A phenylalanine, set on a strand among other hydrophobic side chains and near a helical arginine, distinguished this site on the molybdopterin synthase sulfur carrier subunit from Betaproteobacteria. The binder was an antibody Fv, with its heavy and light chains each numbered sequentially. All structures and effects on binding described here were computed, and none was measured.

Target sequence: MKIRILFFASLREQLGTGAEEIELPADVATVSALRAHLKARGGAYAKAFADKSLVRIAVNQEMVSPADAVKQGDEVAFFPPVTGG

Starting Fv: VH: EVQLQESGPSLVKPSQTLSLTCSVTGDTNHILILSWIRKFPGNKLEYMGYIFNPEPDEYHPSLKSRISITRDTSKNQYYLQLNSVTTEDTATYYCASGTPYVWGAGTTVTVSS VL: DIVLTQSPATLSVTPGDSVSLSCRASQSIGSYLHWYQQKSHESPRLLIKYASTLESGIPSRFSGSGSGTDFTLSINSVETEDFGMYFCQQWYPTLWTFGGGTKLEIK

The two are predicted to dock like this:
């Protein structure tokens, strides 16, 4: 399964990239599984996607829940937590 | 469905600050990213920058020192401020939502003495 | 900066002709390229996202292809409503840039 990832704001800087096309195993088919897949890379990804992190996720321009599906060709955007201003 | 409309002055003098407002109506639950784009005479498009939560995330490098993008969530309004304008800032200015999938109607700003 | 070069600058055709518009990137951008149409006195309209995915509500006579540095927008059997400006736009890995546009006009 191939998807297109976008990383915004401080996530882009923390991860060192703003965009990635990724091939996922067939069993990585939900938002929560995708987040865990990225976290498992370690390093900056483990820190950015730590369980306590309030990273926001959109699929095809719509905010999603952890159980929502990710499908072939989807755009998945990751946004950092809201800062206090 | 989201509707976007730009408003502000049509004429600004050199060295002044250009200030524009983007008013958003319709289904605003899906506005994650609000961008400003401008079209110069001769049909050249320039992506100016975007905001997705109170902080601007990315500006065009040539504008970085004089641009500000902000919002007021209580009014569903987004703002562009461009300082120290010159005649080369004459353009049609658009706000757009998404990456960017929906565009406003555009507002033409002339910078002239 | 990633530069997008569109060619030709102007394309004159008769309705019913099929056409292809070129967009070339100064470095590889994967499939992170969108195509927009802008008719006279209108705002830009998204046609194709991610090189080849047709946006909902866009006629099937429009199609996109390519990846990396070379991209093509195709219009099969041009209709009178299709005349106007066409822009490509990229996001990879940072701030979006636009091509210079191709004007599609009646012969």
């Amino acid at each position: 399964m191939k998807i297109r990832i976008l990383f915004f704001a401080s996530l882009r800087e923390q991860l060192g990239t703003g965009a990635e096309e990724i091939e996922l195993p067939a069993d990585v088919a939900t938002v929560s599984a995708l987040r865990a897949h990225l976290k498992a890379r370690g390093g900056a990804y483990a820190k950015a996607f730590a369980d306590k992190s309030l990273v926001r996720i959109a699929v095809n321009q719509e905010m999603v829940s952890p159980a929502d599906a990710v499908k072939q060709g989807d755009e998945v955007a990751f946004f950092p937590p809201v800062t206090g201003g | 469905e989201v509707q976007l409309q730009e408003s502000g002055p049509s004429l600004v003098k050199p060295s002044q600050t250009l200030s524009l407002t983007c008013s958003v109506t319709g289904d605003t639950n899906h506005i994650l990213i609000l961008s400003w784009i401008r079209k110069f005479p001769g049909n050249k498009l320039e992506y100016m920058g975007y905001i997705f939560n109170p902080e601007p995330d990315e500006y065009h490098p040539s504008l970085k020192s004089r641009i500000s993008i902000t919002r007021d969530t209580s009014k569903n309004q987004y703002y562009l401020q461009l300082n120290s304008v010159t005649t080369e800032d004459t353009a049609t200015y658009y706000c757009a939502s998404g990456t960017p999938y929906v565009w406003g109607a555009g507002t033409t700003v002339t910078v002239s003495s | 900066d990633i530069v997008l070069t569109q060619s030709p600058a102007t394309l004159s055709v008769t309705p019913g002709d099929s056409v292809s518009l070129s967009c070339r990137a100064s470095q590889s951008i994967g499939s992170y390229l969108h195509w927009y149409q802008q008719k006279s006195h209108e705002s830009p309209r998204l046609l194709i996202k991610y090189a080849s995915t047709l946006e909902s509500g866009i006629p099937s006579r429009f199609s996109g292809s390519g990846s990396g540095t070379d991209f093509t927008l195709s219009i099969n059997s041009v209709e009178t409503e299709d005349f106007g400006m066409y822009f490509c736009q990229q996001w990879y890995p940072t701030l979006w840039t636009f091509g210079g546009g191709t004007k599609l006009e009646i012969k």

At the outset that phenylalanine, target Phe8, lay against heavy Ile33, heavy Tyr50 and light Trp91. Heavy Asp57 formed a salt bridge with target Arg12, while light Ser31, Tyr32 and Tyr50 met the strands bearing Arg4, Leu6, Glu21 and Glu75. Each candidate was compared with the parent, the best design up to that point.

## Candidate 1: light Y32F and W91L

Light Y32F in CDR-L1, together with W91L in CDR-L3, was predicted to strengthen binding. Tyr32 had rested on target Arg4, Leu6, Ala19 and Glu21 and hydrogen-bonded to the backbone of Ile5 and Glu20. Phe32 gave up those bonds but kept the packing and extended it to Glu20. Trp91 had covered target Leu6 and Phe8, whereas Leu91 only grazed Leu6 and Ala19. Smaller side chains may have seated more easily, though neither replacement could be credited alone. Both were carried forward.

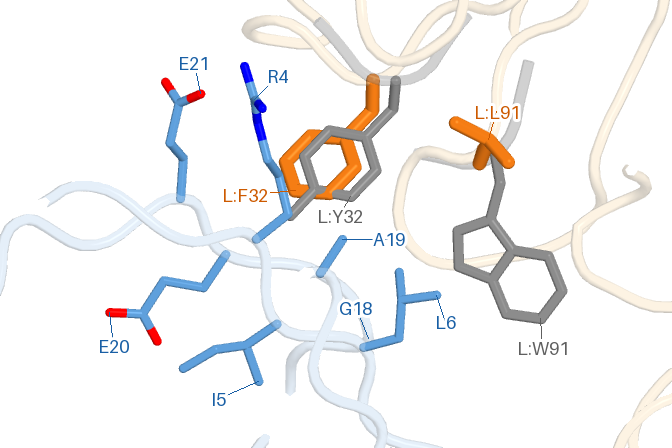
Light Y32F and W91L near target Arg4, Leu6, Ala19 and Glu21, with old side chains gray, new ones orange and target residues blue. Here and below, any dashes link polar atoms that lie close in one sampled model; the text follows the consensus of the predictions, so the two can differ.

## Candidate 2: heavy F52I

With heavy F52I in CDR-H2, the design ranked higher. Phe52 had packed against target Phe8, Ala9 and Phe79; isoleucine left Ala9 but retained both rings. A compact aliphatic group probably fitted this aromatic surface better than another ring did. This candidate became the parent.

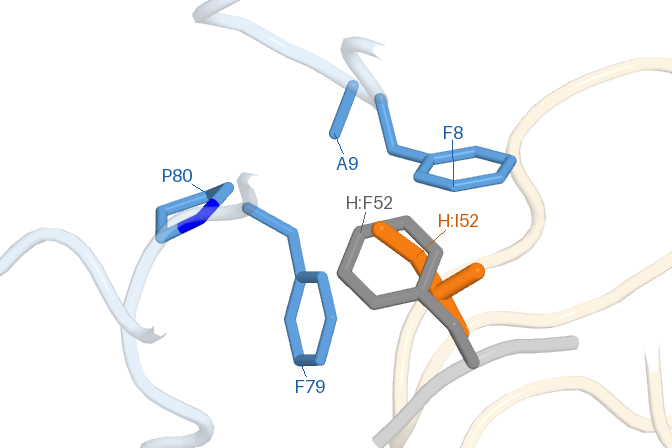
Heavy F52I beside target Phe8, Ala9 and Phe79.

## Candidate 3: heavy E55V and light Y92F

Heavy E55V with light Y92F was predicted to be tolerated, without gain. Heavy position 55, in CDR-H2, had no lasting contact with the target as either residue. In CDR-L3, Phe92 lay on target Ala19 as tyrosine had, suggesting that the hydroxyl added little against a methyl group. The parent was retained.

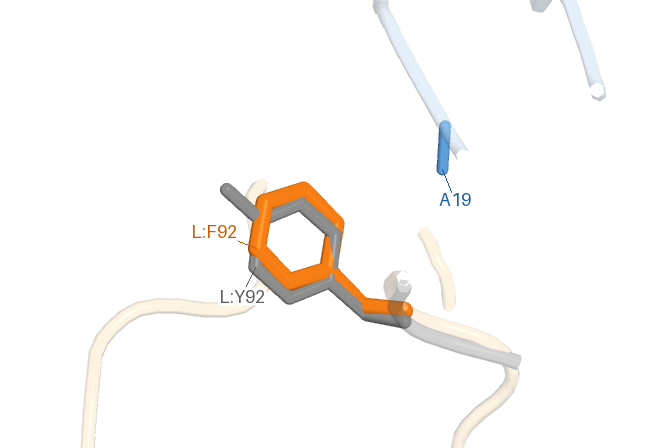
Light Y92F beside target Ala19.

## Candidate 4: heavy P56L and light Y92F

Pairing heavy P56L with light Y92F left the rank essentially unchanged. Light Phe92 again kept its contact with target Ala19. In CDR-H2, Leu56 reached target Ala9, Phe79 and Pro80, where proline had made no steady contact. Heavy Leu32, Glu58 and Tyr101 also gained packing, but heavy Asp57 lost its hold on target Ala9 and Arg12. The gains and losses may have cancelled, and neither replacement was kept.

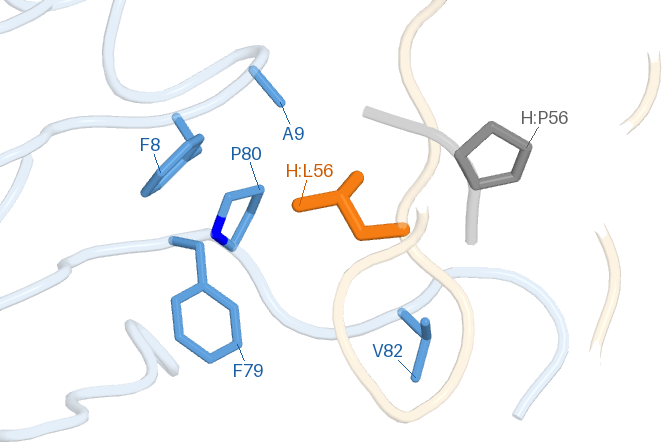
Heavy P56L near target Ala9, Phe79 and Pro80, with the old binder laid onto the new pose.

## Candidate 5: heavy T99F and light W96I

Heavy T99F and light W96I together were expected to reduce affinity. In CDR-H3, Thr99 had only brushed target Leu6 and Glu75, while Phe99 packed against these and against Phe8 and Gln61. In CDR-L3, however, Ile96 lost the tryptophan's contact with Phe8. Heavy Asp57 also lost its bonds to the target's Ala9 backbone and Arg12, although heavy Tyr50 picked up that backbone and light Leu91 gained Leu6. The added contacts apparently did not repay the losses, and the parent stood.

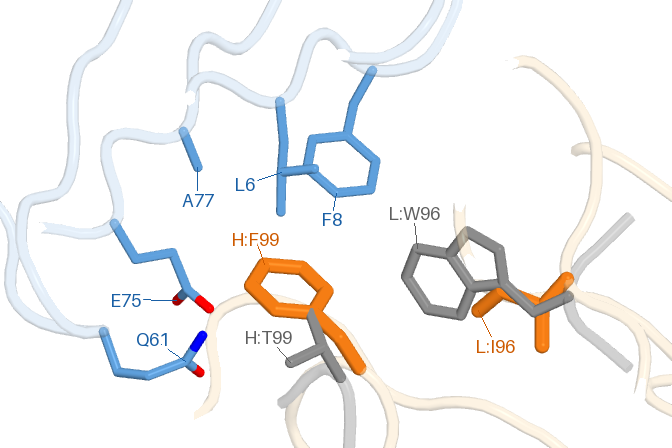
Heavy T99F and light W96I around target Leu6, Phe8, Gln61 and Glu75.

## Candidate 6: heavy E55V and light P93S

The combination of heavy E55V and light P93S was predicted to improve binding. Heavy position 55 again stayed clear of the target. In CDR-L3, Ser93 gave up the proline's contact with target Gly18, while nearby light Leu91 settled onto Leu6. Removing proline's backbone constraint may have let the loop adjust, but the serine was never tested alone. Both replacements entered the parent.

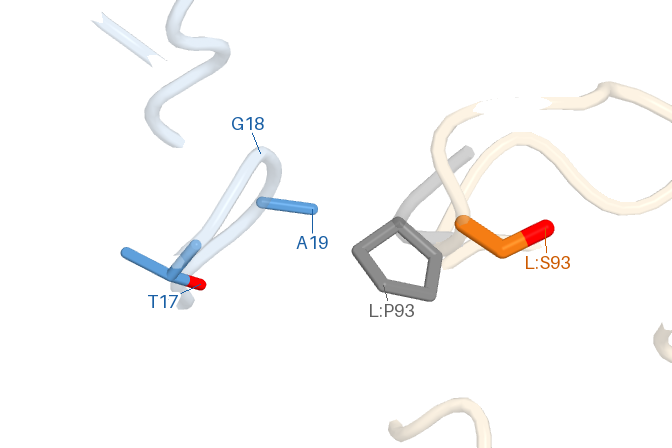
Light P93S near target Thr17, Gly18 and Ala19.

## Candidate 7: heavy E58M and Y101R

Heavy E58M plus Y101R was expected to enhance affinity. Glu58 in CDR-H2 had formed a salt bridge with target Arg12, and Tyr101 in CDR-H3 had packed against Gln61 and hydrogen-bonded to Glu75. Neither new residue held a steady contact. The backbone of heavy Asn53 gained a hydrogen bond to target Arg56, but the contacts did not readily explain the result. The pair was carried forward.

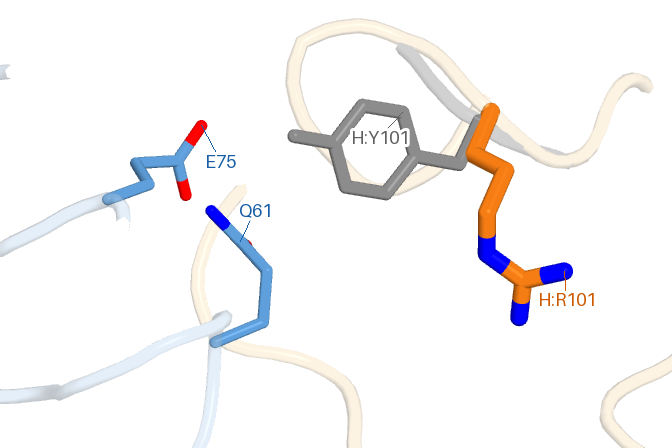
Heavy Y101R near target Gln61 and Glu75.

## Candidate 8: heavy P56L and light T94G

Heavy P56L with light T94G ranked level with the parent. This time Leu56, like the proline, found no stable partner. Thr94 in CDR-L3 had packed against target Arg12 and hydrogen-bonded to it, whereas glycine scarcely reached it. That bond therefore seemed dispensable in this setting. The candidate was set aside.

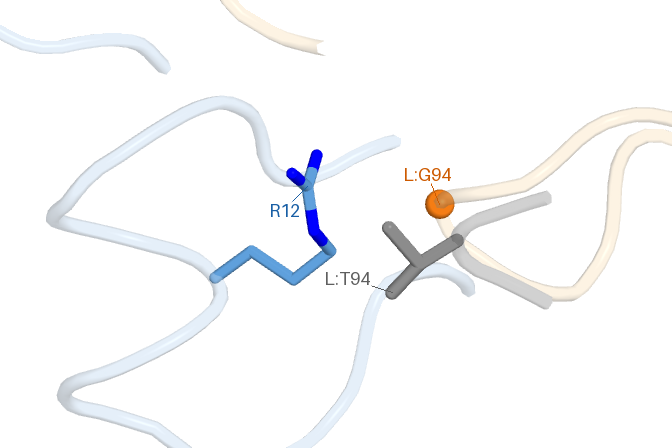
Light T94G beside target Arg12.

## Candidate 9: heavy H30K and V55E

For heavy H30K and V55E, predicted binding hardly moved. Lys30 in CDR-H1 turned the histidine's packing against target Glu62 into a salt bridge, and heavy Leu32 gained contact with Met63. The restored Glu55 was as detached as valine had been. An ion pair on a target loop may barely repay the cost of shedding water. The parent remained.

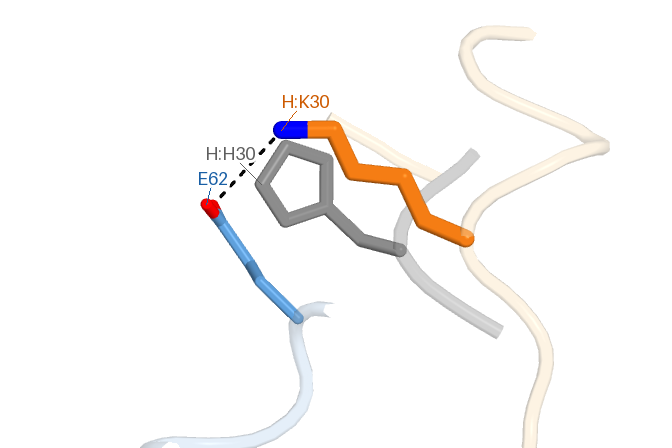
Heavy H30K beside target Glu62.

## Candidate 10: heavy I33N and light F32D

Heavy I33N combined with light F32D was predicted to be severely damaging. Ile33 in CDR-H1 had lain against target Phe8, and light Phe32 across Arg4, Leu6 and Ala19 through Glu21. No reliable pose emerged, so new contacts could not be assigned. Both replacements put polar groups where hydrophobic packing had been, and the aspartate probably faced repulsion from the target's glutamates. Both were discarded.

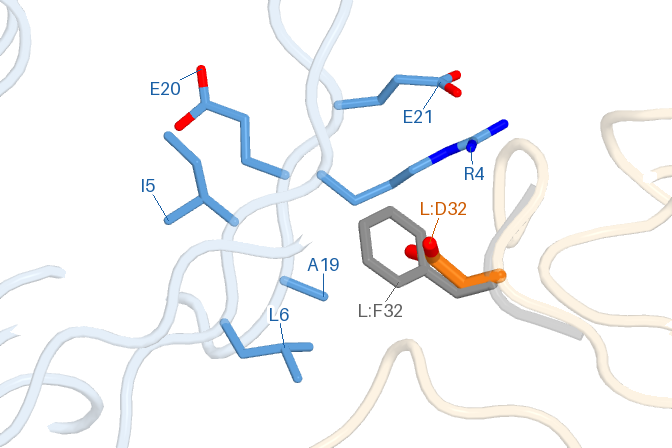
Light F32D near target Arg4, Leu6, Glu20 and Glu21, with the variant laid onto the earlier design's pose.

## Candidate 11: heavy P54R and light L91I

Heavy P54R and light L91I were predicted to be neutral as a pair. Arg54 in CDR-H2 took over the proline's packing against target Val82, and light Ile91 met Leu6 as leucine had. Heavy Asn53 exchanged its bond to target Arg56 for contact with Phe79. Both positions seemed to accept other side chains that preserved the packing, but neither replacement was adopted.

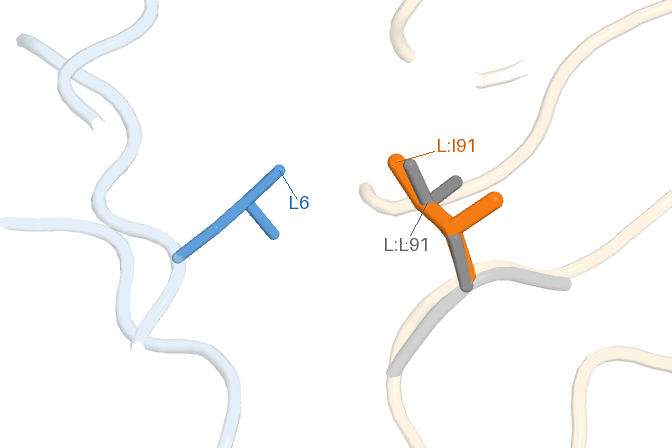
Light L91I beside target Leu6.

## Candidate 12: light S31I

On its own, light S31I made little difference to the rank. Ser31 in CDR-L1 had hydrogen-bonded to target Arg4 and Glu21, and isoleucine packed against both instead. Light Thr53 gained a bond to Arg4, while heavy His30 and light Tyr92 slipped off Glu62 and Ala19. The carbon stems of charged residues apparently offered a workable alternative to hydrogen bonding. The parent kept its serine.

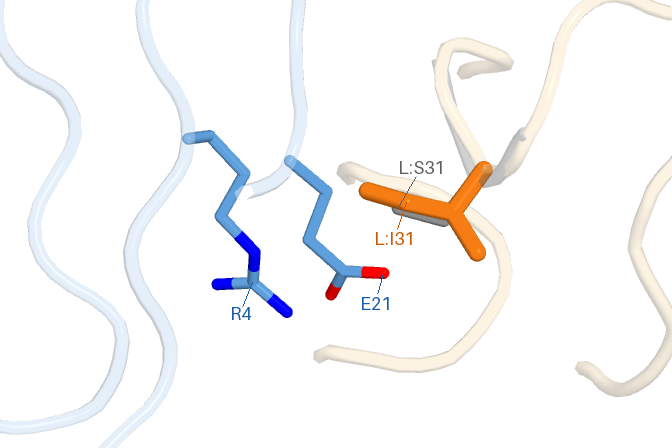
Light S31I beside target Arg4 and Glu21.

## Candidate 13: light S31D and F32W

Light S31D with F32W was predicted to weaken binding greatly. Asp31 replaced the serine's hydrogen bonds with a salt bridge to target Arg4, but sat close to the like charge of Glu21. Trp32 kept most of the phenylalanine's contacts and lost Glu21. Light Tyr50, Leu91 and Tyr92 lost their packing on target Glu75, Leu6 and Ala19, respectively. Repulsion, the larger ring or both may have dislodged the light chain. The pair was dropped.

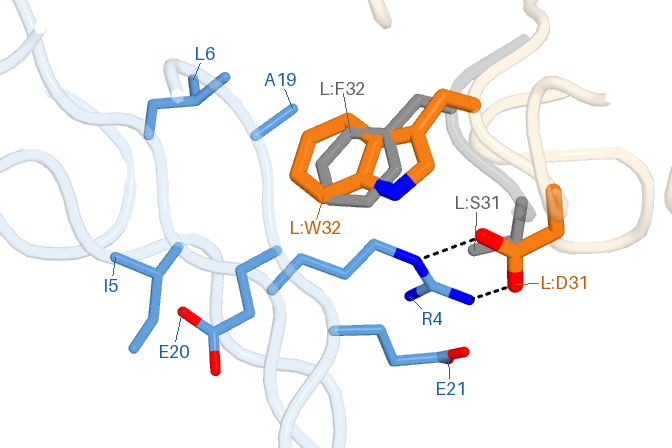
Light S31D and F32W against target Arg4, Leu6, Ala19 and Glu21.

## Candidate 14: heavy I52L and P54E

No clear change in predicted affinity followed heavy I52L and P54E. Leu52 preserved the isoleucine's contacts with target Phe8 and Phe79, consistent with a preference for a medium aliphatic group. Glu54 packed against Val82 as proline had. Heavy Asn53 also met Val82, while losing its bond to Arg56. The parent was unchanged.

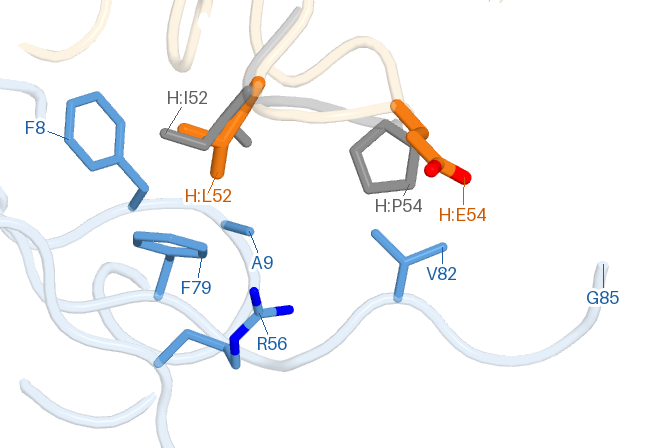
Heavy I52L and P54E near target Phe8, Phe79 and Val82.

## Candidate 15: heavy H30Y and G98T

The candidate bearing heavy H30Y and G98T ranked far lower. Tyr30 largely lost the histidine's contact with target Glu62. In CDR-H3, Thr98 packed against and hydrogen-bonded to Gln61, which glycine had only skimmed, while heavy Asn53 lost its bond to Arg56. These changes hardly accounted for so large a fall; added bulk near this target loop, or lost glycine flexibility, may have contributed. Neither replacement was retained.

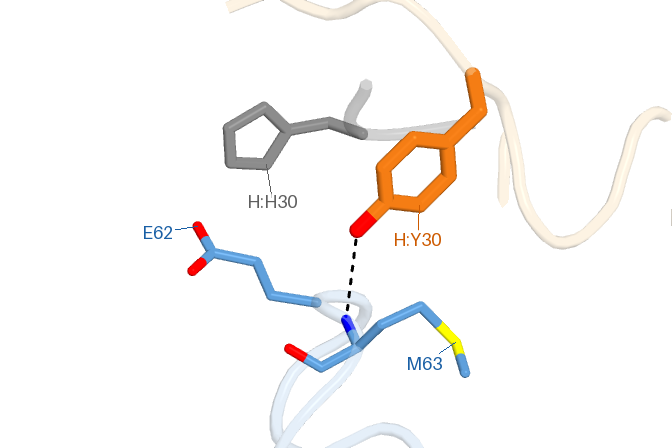
Heavy H30Y near target Glu62 and Met63, with the old binder laid onto the new pose.

## Candidate 16: heavy Y50W and light S31D

Together, heavy Y50W and light S31D were predicted to impair binding. In CDR-H2, Trp50 made only glancing contact with target Phe8, on which tyrosine had packed. Light Asp31 again traded the serine's bonds for a salt bridge with Arg4 and a place near Glu21, and light Thr94 lost its bond to Arg12. Poorer packing and charge repulsion were both plausible causes. The parent stayed in place.

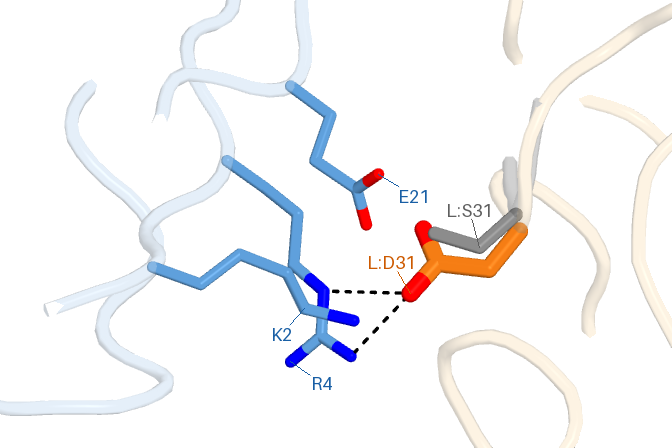
Light S31D near target Lys2, Arg4 and Glu21.

## Candidate 17: heavy V55R and D57S

Heavy V55R with D57S ranked lower. Arg55 just reached target Thr83, where valine had made no steady contact. Asp57 in CDR-H2 had packed against target Ala9, hydrogen-bonded to its backbone and paired with Arg12; the short, neutral serine only brushed Phe8 and Ala9. Loss of this network was the likelier cause, though it was not isolated. The candidate was rejected.

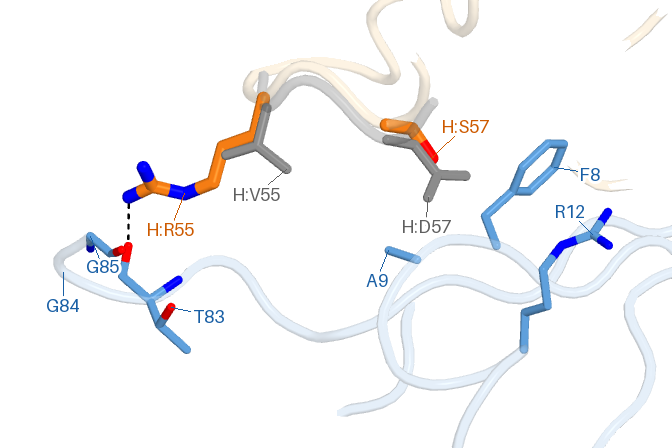
Heavy V55R and D57S near target Phe8, Ala9, Arg12 and Thr83.

## The final design and the site's preferences

Candidate 7 was the best overall, ranking far above the start with a confidently predicted interface. It carried heavy F52I, E55V, E58M and Y101R, and light Y32F, W91L and P93S.

Final Fv: VH: EVQLQESGPSLVKPSQTLSLTCSVTGDTNHILILSWIRKFPGNKLEYMGYIINPVPDMYHPSLKSRISITRDTSKNQYYLQLNSVTTEDTATYYCASGTPRVWGAGTTVTVSS VL: DIVLTQSPATLSVTPGDSVSLSCRASQSIGSFLHWYQQKSHESPRLLIKYASTLESGIPSRFSGSGSGTDFTLSINSVETEDFGMYFCQQLYSTLWTFGGGTKLEIK

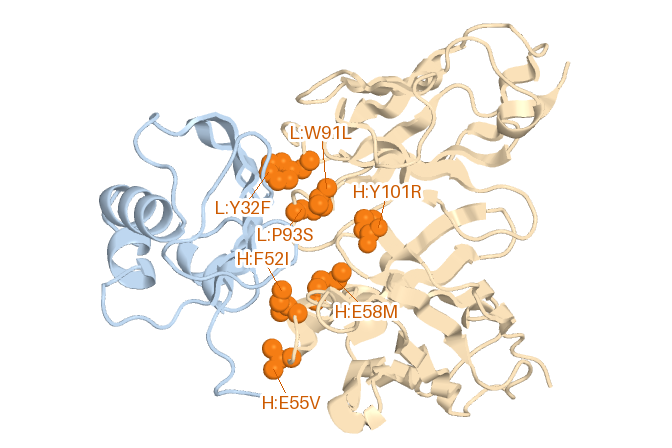
The final complex, with the target pale blue, the binder pale orange and side chains that differ from the start as orange spheres.

The predictions favored a closely fitted hydrophobic core. Heavy Ile33, heavy Tyr50 and light Trp96 met target Phe8, and a medium aliphatic residue at heavy 52 joined it to Phe79. Along the neighboring strands, the preferred arrangement was phenylalanine at light 32, leucine or isoleucine at light 91 against Leu6, and a neutral residue at light 31 between Arg4 and Glu21. Light Tyr50 bonded to target Glu75, though it was never varied. Heavy Asp57 supplied the carboxylate for Arg12 and the Ala9 backbone, and its bonds were lost without predicted cost only when new packing appeared nearby. Heavy 54 and 56 and light 94 seemed permissive.

Although they came from paired replacements, the predictions argued against polar groups at heavy 33 or light 32, tryptophan at heavy 50 or light 32, a smaller residue at light 96, an acid facing target Glu21, and added bulk at heavy 30 and 98 together. They favored well-fitted side chains around Phe8 and Leu6 over simply adding contacts.